# A helical minibinder on a winged helix-turn-helix regulator

How does a small protein cover a surface that mixes aromatic rings with charges of both signs? The rings offer nonpolar area to bury, while charged groups give up water at a cost unless they find partners. This was the problem posed by a winged helix-turn-helix transcriptional regulator from Luteibaculum oceani, whose sequence here may represent a single domain.

Target sequence: MRGMEEKVFRALADEHRRKLLKLIHDAKREYNLSELSELFPMTRQGLSKHLSKLIGADLIQVRFEGREKFFRANIEPLEFVGSWLGDFGISSSNEWKQNEIADPDNKRTKPNSFLDFIESQNQ

Starting 67-residue minibinder: SKKKLSKDQVIDLIFDAIKIFVEIVDEGEKEDKKKGNKDGKKTNEAFDKGMKLMKDYFKAILEAKNN

All structures were computed rather than measured, so every effect on binding is a prediction. Each round mutated the current lead, the best design up to that point, and was compared with it.

## Helix 2 along the target's surface

Round 1 introduced M54Q, under which predicted binding was much worse. The binder's Met54, in helix 2, had nestled against the target's Phe9, Trp84 and Phe114, and with glutamine no reliable complex could be modelled. The two side chains are similar in length, so the likely problem was placing an amide, which needs hydrogen-bond partners, among aromatic rings.

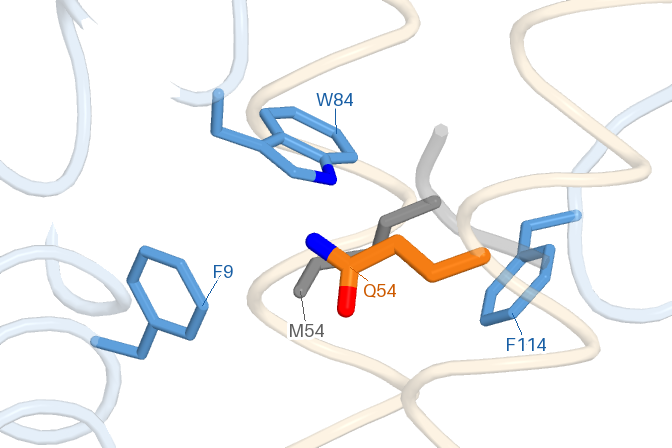
M54Q beside the target's Phe9, Trp84 and Phe114; in close-ups the old side chain is gray, the new one orange and the target's residues blue. Each close-up shows one of several predicted models, with close polar atoms joined by dashes; some don't hold up in repeat predictions, and the text doesn't count them.

Round 2 brought D48S, which left predicted binding essentially as it was. The binder's Asp48 had formed a salt bridge with the target's Arg2, whereas serine made no lasting contact. Elsewhere, the binder's Lys4 reached the target's Asn99. The bridge may have contributed little, as often happens when water competes for both charges.

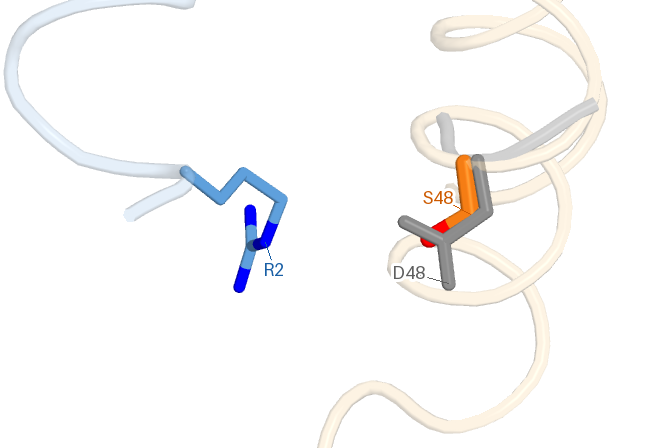
D48S with the target's Arg2.

In round 3, predicted binding after Y57Q was on par with that of the current lead. The binder's Tyr57 had hydrogen-bonded to the backbone of the target's Asn112 and rested against Ser113, Phe114 and Phe117. Glutamine kept none of this, and the binder adopted a different pose. The contacts do not explain why so large a change cost so little.

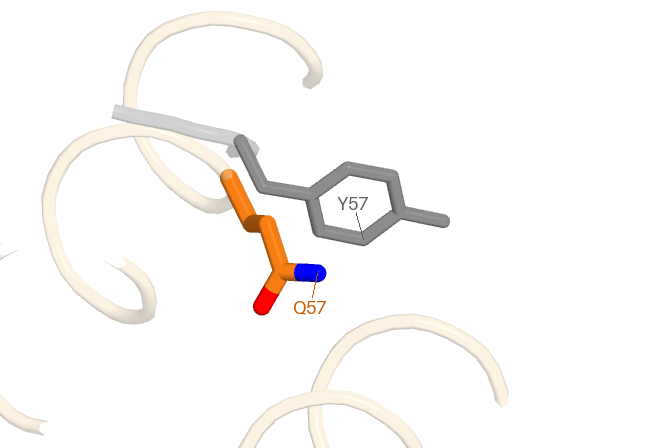
Y57Q, with the old binder laid onto the new pose and no target residue near enough to draw.

After K55N in round 4, the binder was expected to bind much more tightly. Its Lys55 had lain against the target's Phe88. Asparagine kept that contact and added a hydrogen bond to the target's Trp84, while the binder's Lys2 gained a contact with the target's Glu100. A short, neutral amide probably suited this aromatic edge because it could hydrogen-bond without bringing a charge. This design became the current lead.

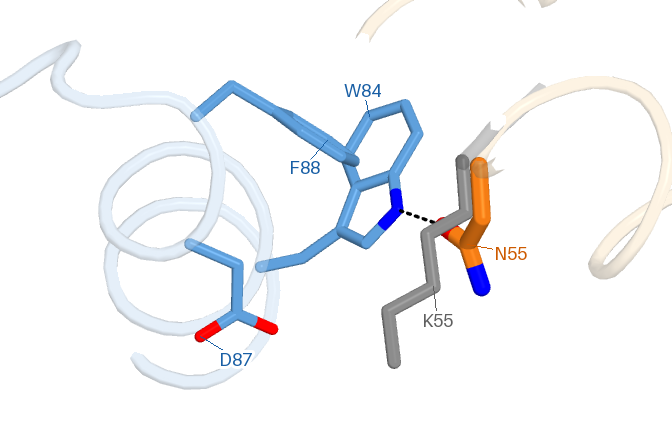
K55N with the target's Trp84, Asp87 and Phe88.

## Nonpolar side chains on both helices

In round 5, the binder with F21L and V22F was a far weaker predicted candidate than the current lead. In helix 1, Phe21 had pressed against the target's Phe9, but leucine only grazed the target's Phe114. The new ring at binder position 22 kept valine's contacts with the target's Phe9 and Arg10 and reached Glu6, which the binder's Val25 no longer touched. Moving the ring along by one residue apparently spoiled the fit, though neither mutation was tested alone.

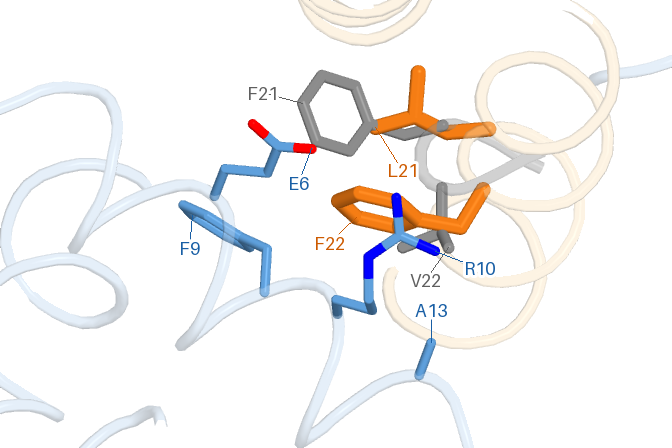
V22F and F21L with the target's Glu6, Phe9, Arg10 and Ala13.

Under L5E and I18P in round 6, predicted binding was far worse, and no dependable pose emerged. The binder's Leu5, in a loop, had only brushed the target's Asn99 and Pro111, while its Ile18 had sat against the target's Phe9 and Ala13. Proline lacks the backbone NH that a helix needs, making it the likelier cause, but the new glutamate may have contributed.

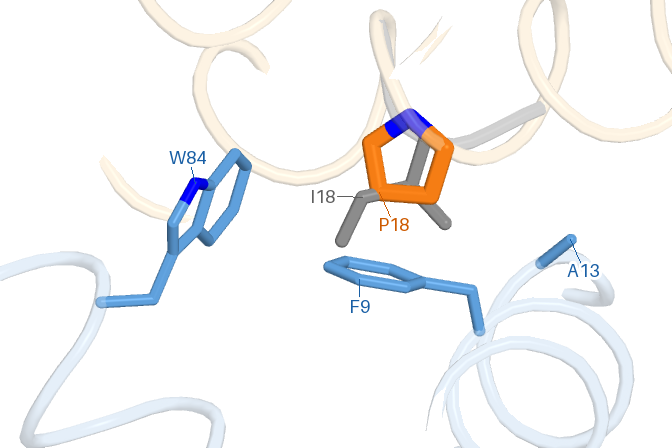
I18P with the target's Phe9, Ala13 and Trp84.

Round 7 paired L5I with F47D, and their predicted effect was to weaken binding sharply. The binder's Phe47, in helix 2, had lain across the target's Arg2, Glu5 and Glu6, and the variant could not be placed with any certainty. Aspartate removed a broad ring and brought negative charge toward those glutamates. That seemed more disruptive than the conservative loop mutation, although the two were not separated.

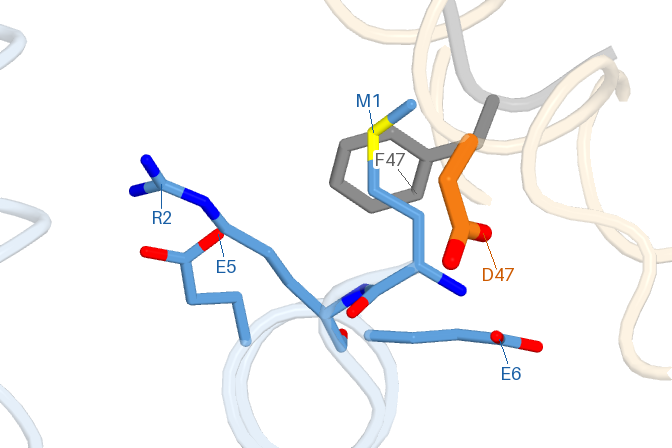
F47D laid onto the earlier design's pose, with the target's Met1, Arg2, Glu5 and Glu6.

In round 8, modelled binding after K19L and L53N was much worse than that of the current lead. Binder position 19 skimmed the target's Ala13 before and after. At position 53 in helix 2, leucine had met the target's Phe114, Ile118 and Gln121, and asparagine no longer reached Gln121. The binder's Lys4 also left the target's Gln98. An amide against a nonpolar patch was a plausible cause, though the blame could not be divided.

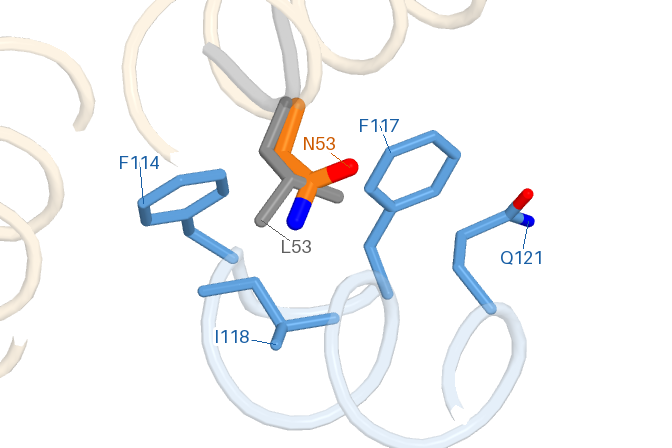
L53N with the target's Phe114, Phe117, Ile118 and Gln121.

## Polar groups at the aromatic edges

After I11L and F47Y in round 9, the binder was predicted to bind more tightly. At binder position 47, tyrosine stayed against the target's Arg2 and Glu6 and hydrogen-bonded to Glu5, as a ring tipped with a hydroxyl is well suited to do. In helix 1, Leu11 lost isoleucine's faint contact with the target's Trp96.

Nearby, the binder's Lys4 traded the target's Gln98 for a salt bridge with Glu95. The binder's Leu5 met the target's Gln98 and formed a backbone hydrogen bond with Trp96. Either mutation could have supplied the gain, and both were carried forward in the new lead.

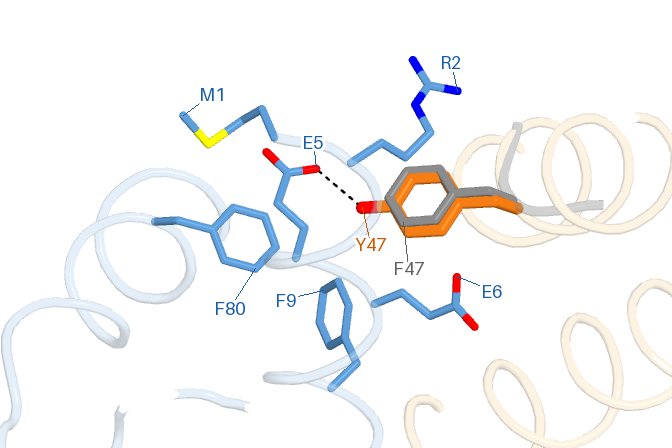
F47Y with the target's Met1, Arg2, Glu5, Glu6, Phe9 and Phe80.

In round 10, the binder with N55Y was a much weaker predicted candidate than the current lead. Tyrosine still touched the target's Phe88 but lost the hydrogen bond to Trp84, and the binder's Val22 slipped off the target's Phe9. Lysine and tyrosine had now both touched Phe88 and fared much worse than asparagine, suggesting that a compact, well-placed hydrogen-bonding group mattered here.

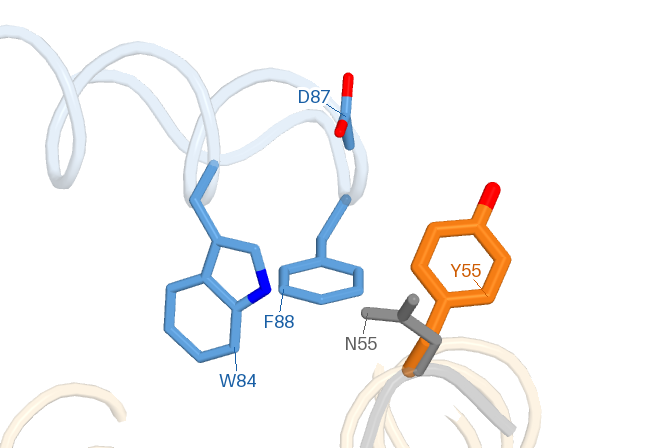
N55Y with the target's Trp84, Asp87 and Phe88.

## Helix 1 and the target's C-terminal stretch

Under F15Q and I61H in round 11, predicted binding was far worse, with no trustworthy placement of the binder. Its Phe15, in helix 1, had leaned on the target's Arg18, and its Ile61, in helix 2, had made a backbone hydrogen bond with the target's Asn99. Glutamine cannot offer arginine an aromatic face, and histidine may have disturbed the local fit. Either or both could have been responsible.

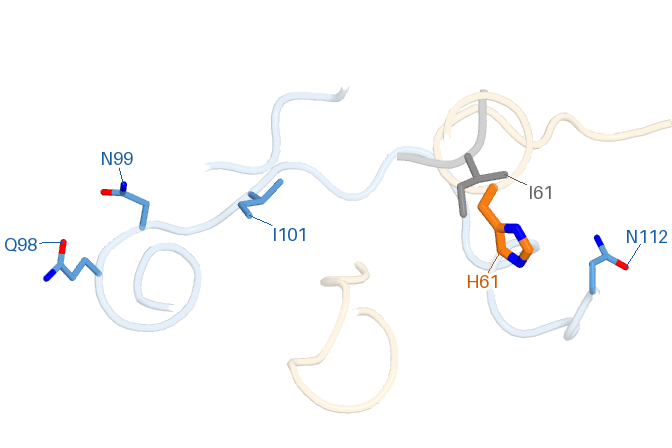
I61H with the target's Gln98, Asn99, Ile101 and Asn112.

Round 12 introduced L13I, which did little to predicted binding. The binder's Leu13 had just reached the target's Pro111, and isoleucine made no persistent contact. Backbone hydrogen bonds also disappeared, from the binder's Ala60 and Ile61 to the target's Asn99 and from its Glu63 to the target's Lys97. These outlying interactions apparently carried little weight.

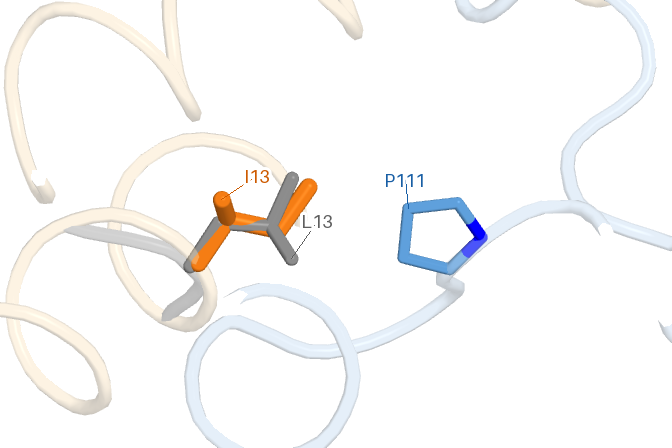
L13I with the target's Pro111.

In round 13, expected binding after A17L and I24V was far worse than that of the current lead. In helix 1, Ala17 had fitted against the target's Phe114, while Ile24 had lightly touched the target's Ile118. The variant yielded no credible complex. Leucine may have been too large for the space beside that ring, though the shortening at position 24 was not excluded as a cause.

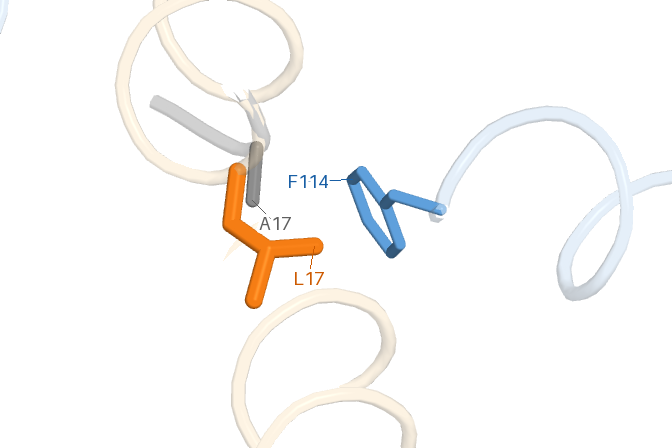
A17L laid onto the earlier design's pose, with the target's Phe114.

## The charged patch and helix 2

After E29K in round 14, the binder was expected to bind more tightly. In helix 1, Glu29 had formed a salt bridge with the target's Arg10 while sitting near the like-charged Glu6. Lysine reversed this, pairing with Glu6 and lying near Arg10. The binder's Asp26 also came close to the target's Glu6, and its Asn44 settled against the target's Arg2.

Attraction and repulsion were both present before and after, so the contacts alone did not explain the gain. Perhaps, with the binder's Asp26 already serving the target's Arg10, a partner for Glu6 was more useful. This design became the current lead.

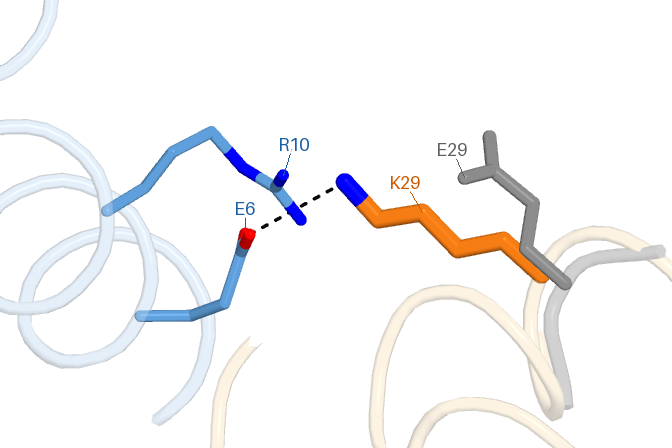
E29K with the target's Glu6 and Arg10.

In round 15, the binder with K7R and F58I was predicted to be comparable to the current lead. In helix 1, Lys7 had made no regular contact, and arginine only brushed the target's Ser91, Ser92, Glu95 and Gln98. In helix 2, Ile58 kept phenylalanine's contacts with the target's Trp84 and Phe88. The pose shifted, bringing the binder's Ile14 and Leu62 onto those rings, respectively. Its Asn44 switched to hydrogen-bonding with the target's Arg2, and its Tyr47 stopped resting on the target's Glu5. Gains and losses seemed to balance.

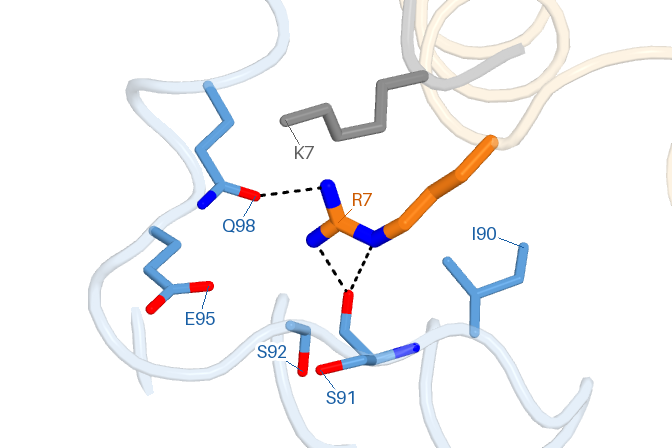
K7R with the target's Ile90, Ser91, Ser92, Glu95 and Gln98.

Under F58I alone in round 16, predicted binding was essentially unaffected. The pose again shifted, with the same changes at the binder's Ile14, Leu62 and Tyr47, and Ile58 still met the target's Trp84 and Phe88. Neighboring nonpolar side chains probably compensated for the missing ring. The comparison also suggested that K7R had added little.

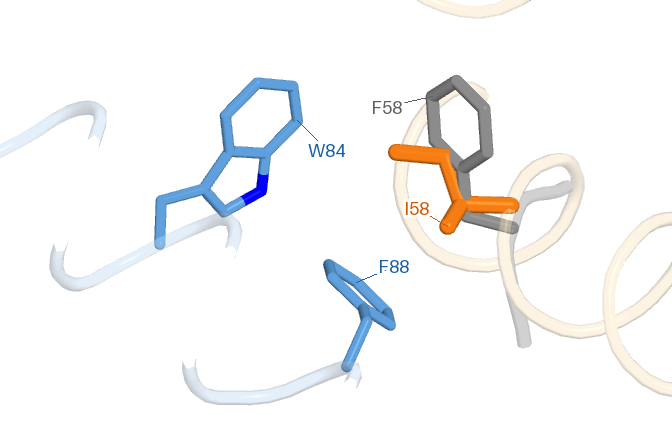
F58I with the target's Trp84 and Phe88.

Round 17 brought N44Q, which left modelled binding about where it was. The binder's Asn44, in helix 2, had rested against the target's Arg2, and the longer glutamine made only glancing contact. As with D48S, loosening a polar contact with this arginine appeared to cost little.

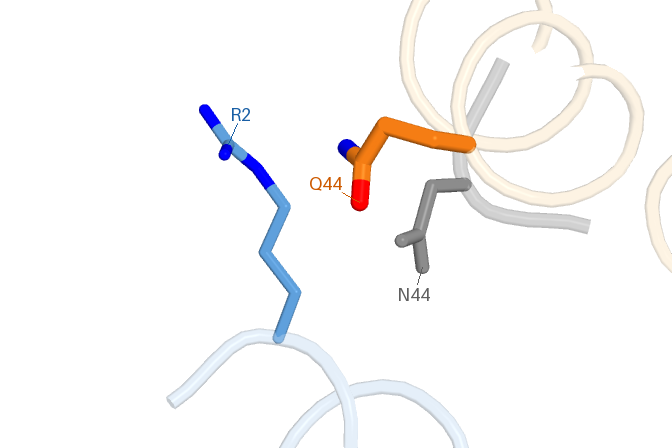
N44Q with the target's Arg2.

In round 18, predicted binding after Y57S and A60E was much worse than that of the current lead. The binder's Tyr57 had hydrogen-bonded to the backbone of the target's Asn112 and Phe114 and lain against Ser113, Phe114 and Phe117. Serine lost all of this, and binder position 60 had no stable contact as either residue.

The pose shifted. The binder's Ala17 and Ile20 left the target's Phe114, and Ile20 also left Leu115. Instead, the binder's Leu11 and Ile14 met the target's Phe117, with Leu11 also reaching Gln121. Because Y57Q had been tolerated in an earlier design, losing tyrosine was not a sufficient explanation. Serine's small size, the added charge or the intervening mutations may have mattered.

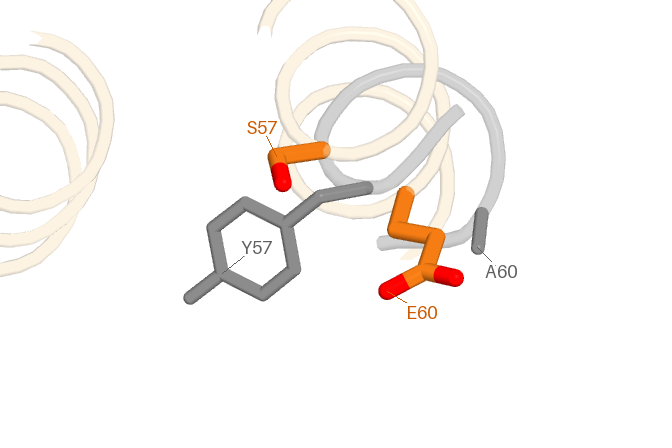
Y57S and A60E, with the old binder laid onto the new pose and no target residue near enough to draw.

## The complete interface

The best design overall came from round 14 and carried I11L, E29K, F47Y and K55N. Its interface was modelled with confidence, and its predicted binding was far better than that of the starting design.

Final sequence: SKKKLSKDQVLDLIFDAIKIFVEIVDEGKKEDKKKGNKDGKKTNEAYDKGMKLMNDYFKAILEAKNN

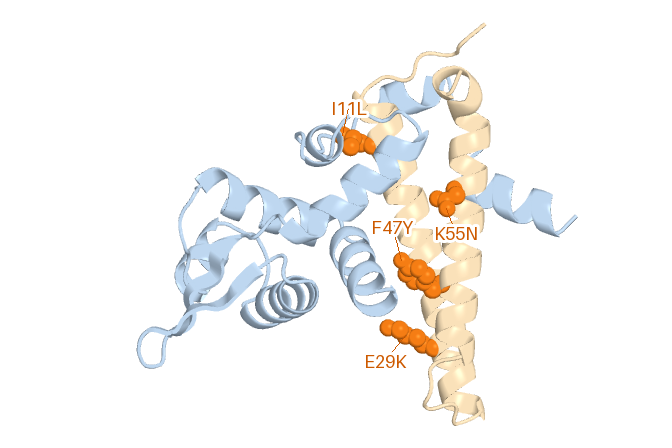
The whole final complex, with the target pale blue, the binder pale orange and side chains that differ from the start as orange spheres.

The predictions favored nonpolar cover for the target's Phe9, Trp84, Phe88 and Phe114. The clearest case was the binder's Met54, where an amide fared badly. Paired mutations gave less direct support for keeping the binder's Phe15, Ile18, Phe21, Val22 and Leu53, along with a small residue at position 17. Position 58 accepted either phenylalanine or isoleucine.

At the edges, the predictions favored the binder's Asn55 for hydrogen bonding to the target's Trp84 and its Lys29 for pairing with the target's Glu6. The binder's Tyr47, bonded to the target's Glu5, was favored in combination with Leu11. Binder positions 7, 13, 44 and 48 tolerated the changes tried, while position 57 gave mixed evidence.

The models argued against lysine or tyrosine at binder position 55 and against amides on the central nonpolar face. More tentatively, they disfavored proline within helix 1, extra bulk against the target's Phe114, and aspartate at binder position 47 beside the target's glutamates.